# A nanobody against a Sel1 repeat protein

The surface this nanobody covers is largely helical, with aliphatic and aromatic side chains lying among polar and charged ones. It belongs to a Sel1 repeat family protein from Vibrio rotiferianus.

Target sequence: MEIDDEQPMYCYQQSAKQGHAKAQNNLGNMHHTGKAVNKNDRKAIHLYEQSAPKGIFESQYNVGLLYFLGRGVAKDNLQAYVWIFVSRANGYHDNNRILEKFVKTLPMMN

Starting nanobody: QVQLQESGGGLVQAGGSLRLSCTASGRTSFVNIMGWFRQAPGKDREFVAAIALYGDTTDNAGSVKGRFTISRDNAKNTVYLQMNSLKPEDTAVYYCAAFVLAIGGRLTAKPYWGQGTQVTVSS

Predicted starting complex, target first:
């Protein structure tokens, strides 16, 4: 069952609890932007990480972006790259060209 | 656990070509992306190219665009890096990487690395 992103916050919360990936992404967006709740990027990335493995390419991109910026999690350019690459592979159009900006060395590569 | 076996490195004159191979073994059905990184002496390890093991998505670093091509043979669990028009600045140890998506939908993004293969380009 898909949840329309015009539904009230309560409906997103109930659908996200049931594991509905689009609801998890939409609830993550609300926490990231702070439109209906206080801004909380730790909560946003937690919700995106529940949605991203289910193939929601917006969530995959958003996880990658938050790792790139170090928002809600410690900055991790390798995690950022992999999630954004996966989002592109699943059909997301990266207008910001973040993949082209990665020149990487990371001590955590193993 | 995923193991990576690299081959194809060596010594080549500037302007020449090499083809690197990387074969994955172990729990390969969970590998989603493979790629190549390189590290020159005294420098940080840098991205070279990556390929999704499904669909048509690839990515190349700007410095190798037009000269290096990444490709795959899924039946052999192998990716290739065709390196043409080689330059002395391409001299480095080249590392294969694999990224695993766990069963149950959780993407780890934790890479597995090969041991590396030396590429040396002489002028």
């Amino acid at each position: 069952m898909e949840i329309d992103d015009e539904q009230p916050m309560y409906c997103y919360q109930q659908s996200a609890k049931q594991g509905h990936a689009k609801a998890q992404n939409n609830l993550g967006n609300m926490h990231h932007t702070g439109k209906a709740v206080n801004k909380n990027d730790r909560k946003a990335i937690h919700l995106y990480e529940q949605s991203a493995p289910k193939g929601i390419f917006e969530s995959q991109y958003n996880v990658g972006l938050l790792y790139f910026l170090g928002r809600g999690v410690a900055k991790d350019n390798l995690q950022a790259y992999v999630w954004i690459f996966v989002s592109r592979a699943n059909g997301y159009h990266d207008n910001n060209r973040i993949l082209e900006k990665f020149v990487k060395t990371l001590p955590m590569m193993n | 656990q995923v193991q990576l076996q690299e081959s194809g490195g060596g010594l080549v004159q500037a302007g020449g070509s090499l083809r690197l191979s990387c074969t994955a073994s172990g729990r390969t059905s969970f590998v989603n992306i493979m790629g190549w990184f390189r590290q020159a002496p005294g420098k940080d390890r840098e991205f070279v190219a990556a390929i999704a093991l499904y669909g048509d998505t690839t990515d190349n670093a700007g410095s190798v665009k037009g000269r290096f091509t990444i490709s795959r043979d899924n039946a052999k669990n192998t990716v290739y890096l065709q390196m043409n028009s080689l330059k002395p600045e391409d001299t480095a140890v080249y590392y294969c990487a694999a990224f695993v998506l766990a069963i149950g939908g959780r993407l780890t993004a934790k890479p597995y690395w090969g041991q590396g293969t030396q590429v040396t380009v002489s002028s």

All structures here are computed, as is every verdict on whether binding strengthens or weakens; nothing is measured. Residues are numbered sequentially along each chain, without an antibody numbering scheme.

At the start, the binder's CDR1 and CDR2 gather around target F85, while CDR3 lies against target L78, V82 and W83. Each round mutates the incumbent, the best design so far, and is compared with it.

## Round 1: D59I + F99V + T108I

With these mutations in place, predicted binding falls. In the incumbent, CDR2's D59 hydrogen-bonds to target Y81, CDR3's F99 rests on target L78 and V82, and T108 grazes target Q79. Isoleucine cannot make that hydrogen bond and valine has less reach, but the variant has no reliable pose in which to examine either.

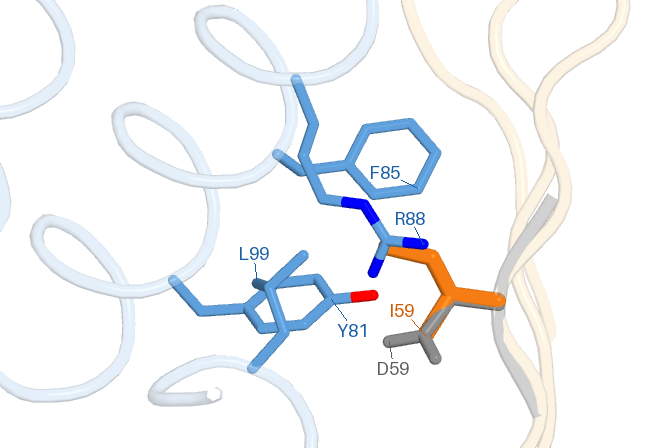
D59I overlaid on the incumbent's pose near target Y81, F85 and R88, with the old side chain gray, the new one orange and target residues blue. Dashes in these pictures mark polar contacts in a single prediction; the text counts only contacts that most of the models share.

## Round 2: A50P + T58D + G105S

The short version: likely worse binding. Binder A50 and, more lightly, T58 touch target F85, while G105 has no lasting partner. The variant cannot be placed with confidence. Proline may distort the CDR2 strand, though its effect is not isolated.

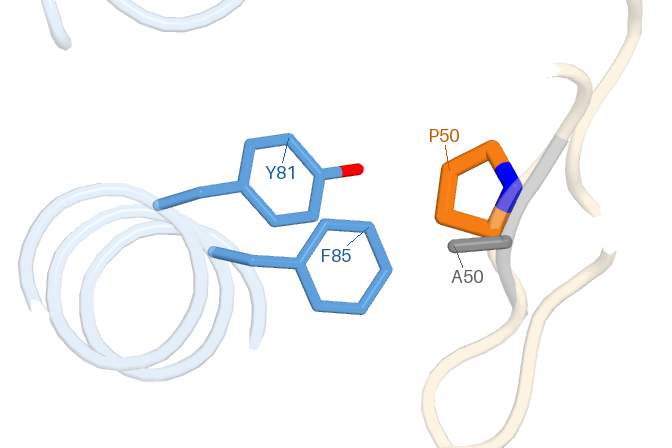
A50P overlaid on the incumbent's pose beside target Y81 and F85.

## Round 3: V31I + A109Y

Taken as a pair, these mutations appear to favor predicted binding strongly. CDR1 position 31 makes no consistent contact in either form. In CDR3, A109 meets only target V82, whereas tyrosine also covers Q79, and binder L107 gains target E49. The ring's broader coverage is the likelier cause, and both mutations pass into the new incumbent.

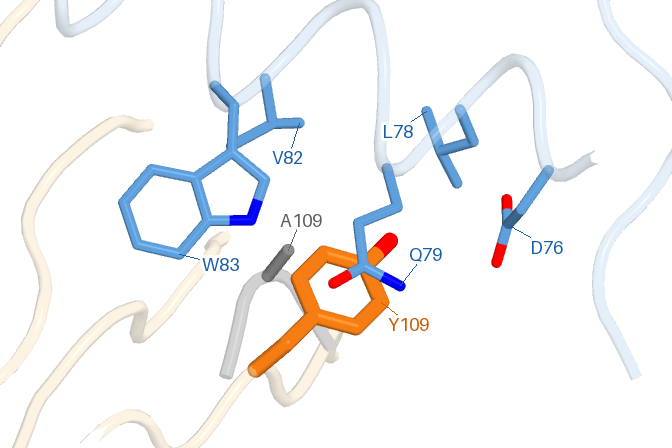
A109Y among target D76, L78, Q79, V82 and W83.

## Round 4: L101W + Y109N

Here's the takeaway: modelled binding deteriorates sharply, and no dependable pose remains. CDR3's L101 had nestled against target V82, W83 and V86. Tryptophan might crowd that patch, while asparagine gives up the neighboring ring's nonpolar surface.

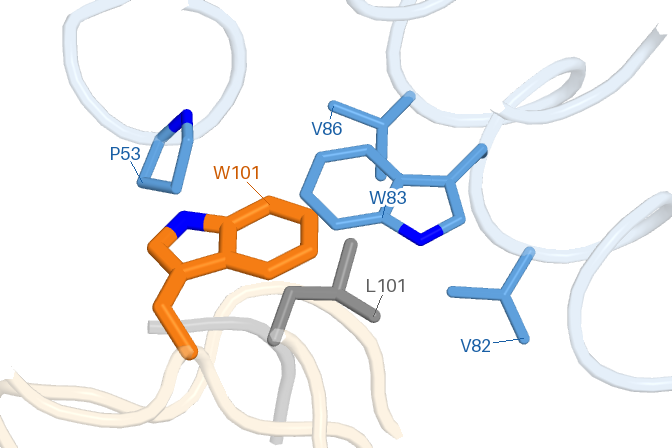
L101W with target P53, V82, W83 and V86.

## Round 5: F99R + R106M

This change seems to hurt predicted binding badly, leaving the pose uncertain. Binder R106 only brushes target P53, so the more suspect mutation is F99R, which brings a charge to the hydrophobic target pair L78 and V82.

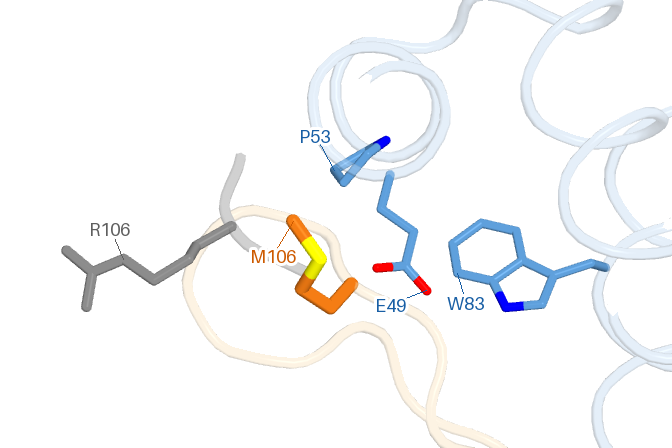
R106M overlaid on the incumbent's pose near target E49, P53 and W83.

## Round 6: A50P + L101F + G105S

Predicted affinity for the target: much worsened. The mutations disturb binder A50 on target F85, L101 on the patch around target W83, and G105 at the edge of target P53. No trustworthy pose emerges. Since A50P and G105S also featured in an earlier loss, phenylalanine need not be at fault.

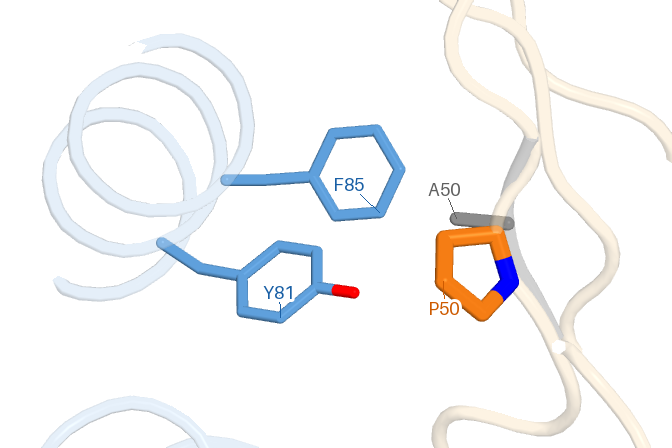
A50P superimposed on the incumbent's pose next to target Y81 and F85.

## Round 7: I33V + K110Y

With this pair in place, computed binding rises. CDR1's I33 touches target V82, F85 and V86, but valine keeps only F85. CDR3 position 110 has no regular partner before or after. The contacts do not explain the gain; both mutations are carried forward.

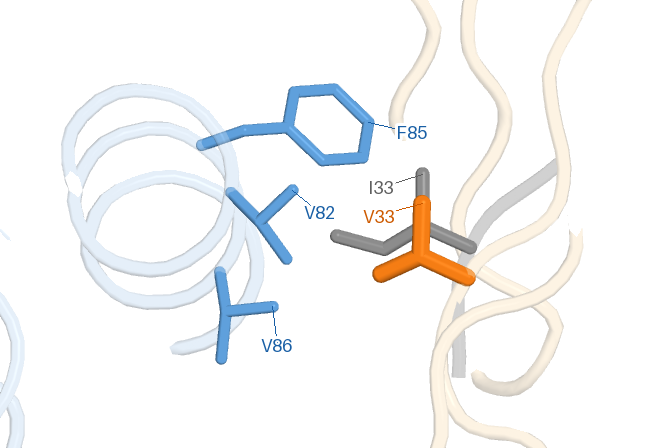
I33V facing target V82, F85 and V86.

## Round 8: D59E + Y109R

In short: likely much worse binding, without a credible pose. Binder D59 now holds target Y81 by a hydrogen bond and R97 and K104 by salt bridges, close to the like-charged E100. Glutamate keeps the charge but may overreach. Arginine meanwhile replaces the ring lying on target Q79, so either could be responsible.

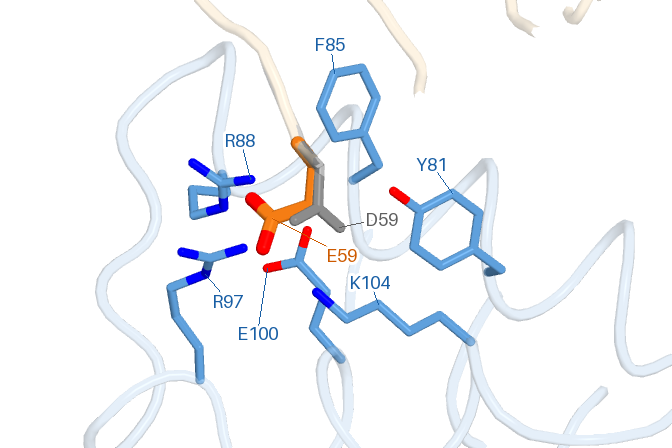
D59E overlaid on the incumbent's pose among target Y81, F85, R88, R97, E100 and K104.

## Round 9: L101G + R106I + Y109Q

Taken together, these appear to disfavor modelled binding heavily. Glycine removes the side chain covering target V82, W83 and V86, glutamine replaces the ring on target Q79, and isoleucine alters a glancing contact with target P53. Lost CDR3 packing plausibly explains why no pose is convincing.

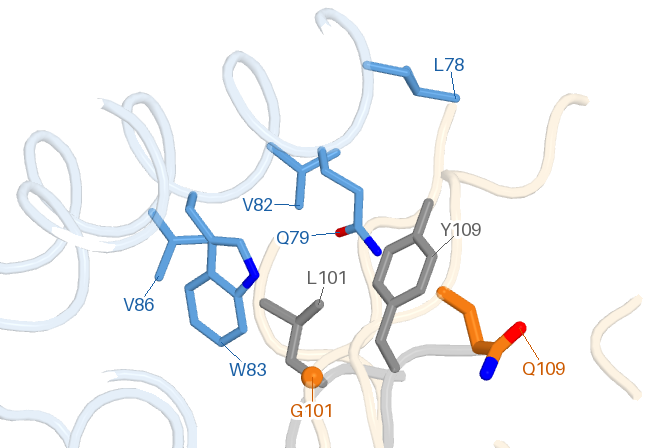
L101G and Y109Q beside target L78, Q79, V82, W83 and V86.

## Round 10: G55S + L101Y + I103P

The takeaway this time: predicted binding improves. Binder Y101 leaves leucine's contacts with target V82 and V86, keeps W83 and reaches P53, whose ring suits an aromatic partner. CDR2's S55 skims target A89. P103, like the isoleucine before it, has no stable contact, but may stiffen CDR3.

Elsewhere, binder D59 gains a salt bridge to target R88, R106 gains one to E49, and L107 reaches I45. Binder A102 and L107 release target P53, and Y109 stops packing against target Q79. Credit for this rearrangement cannot be divided, and all three mutations enter the incumbent.

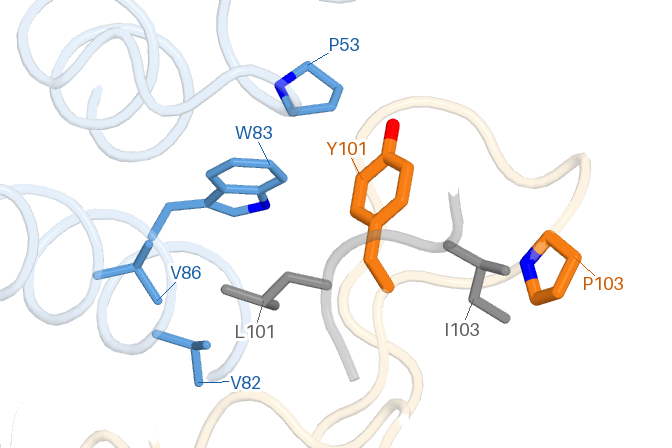
L101Y and I103P with target P53, V82, W83 and V86.

## Round 11: F99W + L107V

This pair seems to hurt computed binding. Binder W99 retains target L78 and V82. L107, however, had fitted among target I45, Y48, E49, V63 and W83, with backbone hydrogen bonds to Y67 and W83; valine keeps only the W83 packing. It is probably too short for this pocket. Binder R106 also loses its salt bridge, and framework W113 trades target L78 for M109.

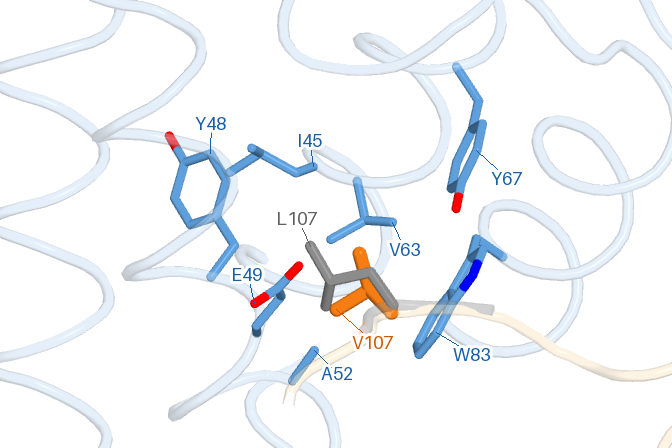
L107V among target I45, Y48, E49, A52, V63, Y67 and W83.

## Round 12: T58D + Y109K

Expected affinity: greatly worsened, with no secure pose. In the incumbent, binder T58 and Y109 make backbone hydrogen bonds to target R88 and Q79, respectively, and the tyrosine covers target V82, W83 and V86. Lysine's charge seems ill suited to that hydrophobic patch, although T58D may contribute.

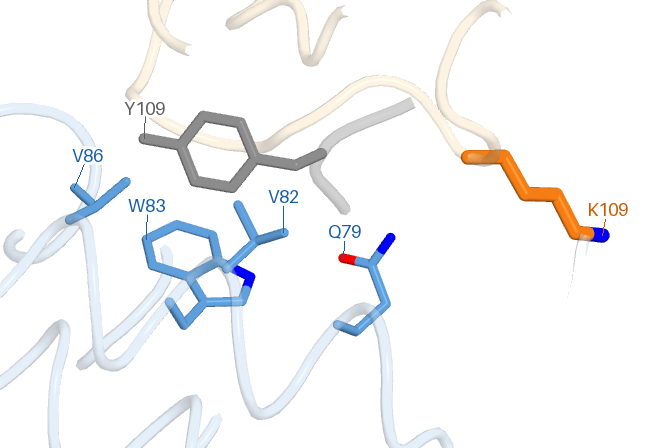
Y109K overlaid on the incumbent's pose against target Q79, V82, W83 and V86.

## Round 13: S55N + Y109F

With these in place, predicted binding stays about level, and the incumbent stands. Binder F109 packs against target Q79, V82 and W83, suggesting that the ring matters more than the hydroxyl. N55 hydrogen-bonds to the backbone of target A89, and binder Y54 gains target A89 and N90. Perhaps offsetting this, binder R106 loses its bridge to target E49 and L107 loses I45.

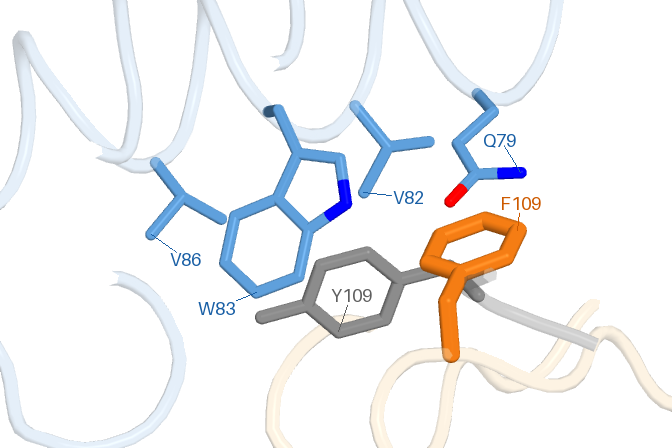
Y109F with target Q79, V82, W83 and V86.

## Round 14: S55G + T57I + Y109F

Briefly: likely worse binding. Binder F109 preserves tyrosine's contacts and adds target M9, while CDR2's I57 rests on target F85 and A89 as threonine did. G55 gives up a faint touch on target A89, and framework D44 and F47 lose target P107 and K104. Because Y109F was tolerated in the previous round, the CDR2 mutations are the likelier culprits.

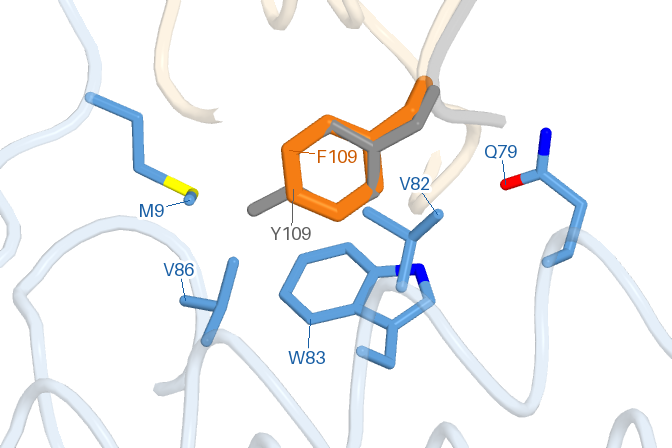
Y109F near target M9, Q79, V82, W83 and V86, with the old binder overlaid on the new pose.

## Round 15: F99Y + Y101W

As a pair, these appear to disfavor predicted binding strongly. Both rings keep their partners: target L78 and V82 at binder position 99, and target P53 and W83 at 101. Yet binder R45 loses its backbone hydrogen bond to target M108, R106 its bridge to E49, and W113 its contact with L78. The extra bulk may unseat the wider interface.

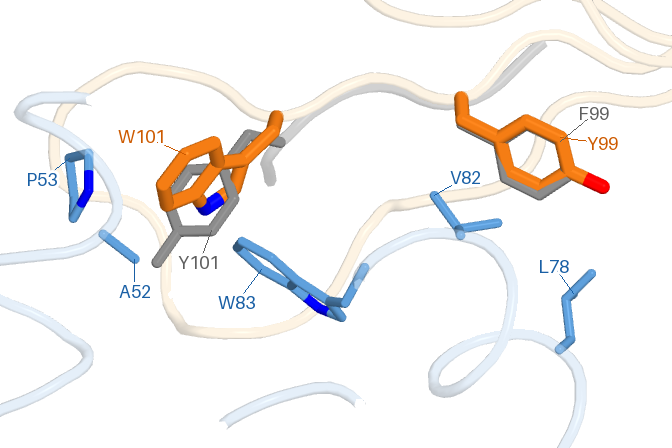
Y101W and F99Y with target A52, P53, L78, V82 and W83.

## Round 16: S55L + Y101N

The upshot: modelled binding deteriorates. Binder L55 gains packing on target A89 and N90, but N101 scarcely reaches target P53 and W83, and binder W113 leaves target L78. The gain at the rim apparently cannot repay the loss of the ring.

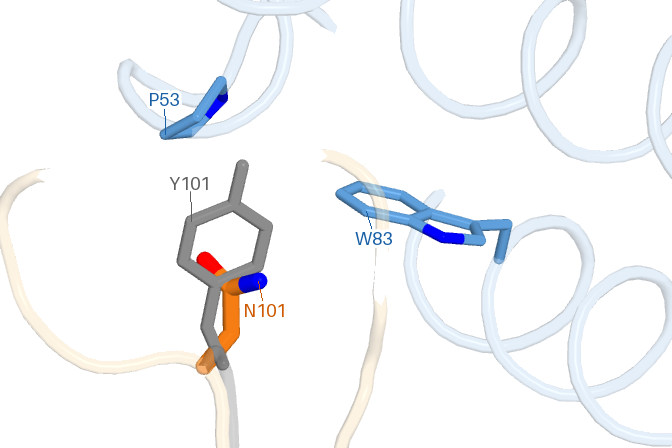
Y101N opposite target P53 and W83.

## Round 17: F99L + Y109L

This change seems to hurt predicted binding severely, and the pose becomes unreliable. Leucines replace the rings on target L78 and V82 and on target V82, W83 and V86. Both positions stay hydrophobic, so shape and size probably matter too.

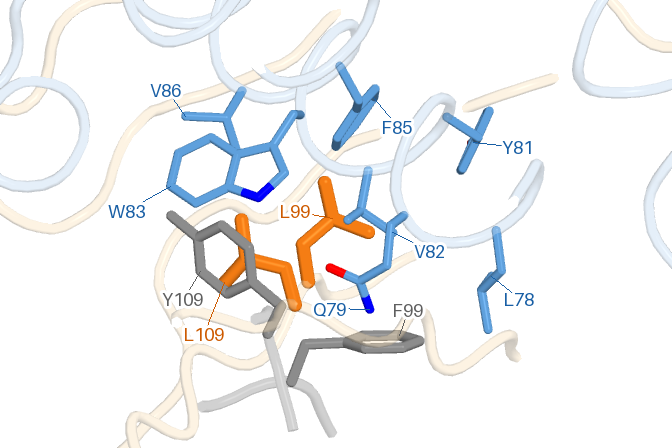
Y109L and F99L near target L78, Q79, Y81, V82, W83, F85 and V86.

## What the target asks of a binder

The best design comes from round 10 and carries V31I + I33V + G55S + L101Y + I103P + A109Y + K110Y. It is predicted to bind far better than the start, with a confidently modelled interface.

Final nanobody: QVQLQESGGGLVQAGGSLRLSCTASGRTSFINVMGWFRQAPGKDREFVAAIALYSDTTDNAGSVKGRFTISRDNAKNTVYLQMNSLKPEDTAVYYCAAFVYAPGGRLTYYPYWGQGTQVTVSS

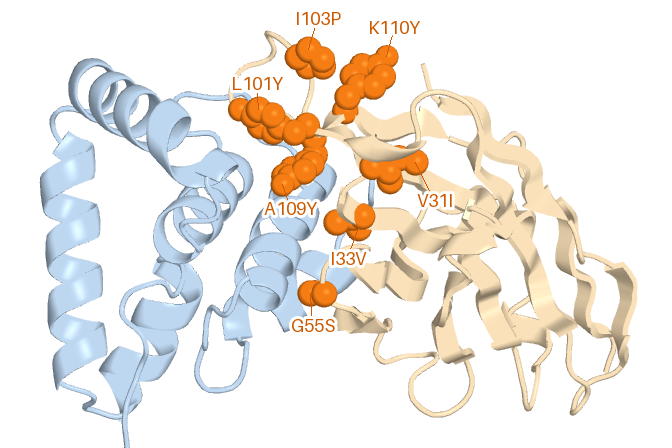
The final complex, with the target pale blue, the binder pale orange and side chains that differ from the start as orange spheres.

The predictions favor a CDR3 fitted closely to the target's hydrophobic helical face. That means phenylalanine at binder position 99 over target L78 and V82, tyrosine at 101 against target P53 and W83, and leucine at 107 in the pocket by target I45 and V63. At 109 they favor tyrosine, or possibly phenylalanine, over target V82 and W83.

Around target F85, the preferred binder keeps compact side chains: V33, A50, A52 and T57. Charges sit where they have partners, with binder D59 among target R88, R97 and K104, and binder R106 beside target E49. Framework contacts with target L78, K104 and M108 complete the interface.

The predictions discourage charged or amide side chains at binder position 109, replacing F99 or D59, shortening L107, tryptophan or small residues at 101, and proline at 50. Every mutation was tried in company, so these preferences are inferences from combinations.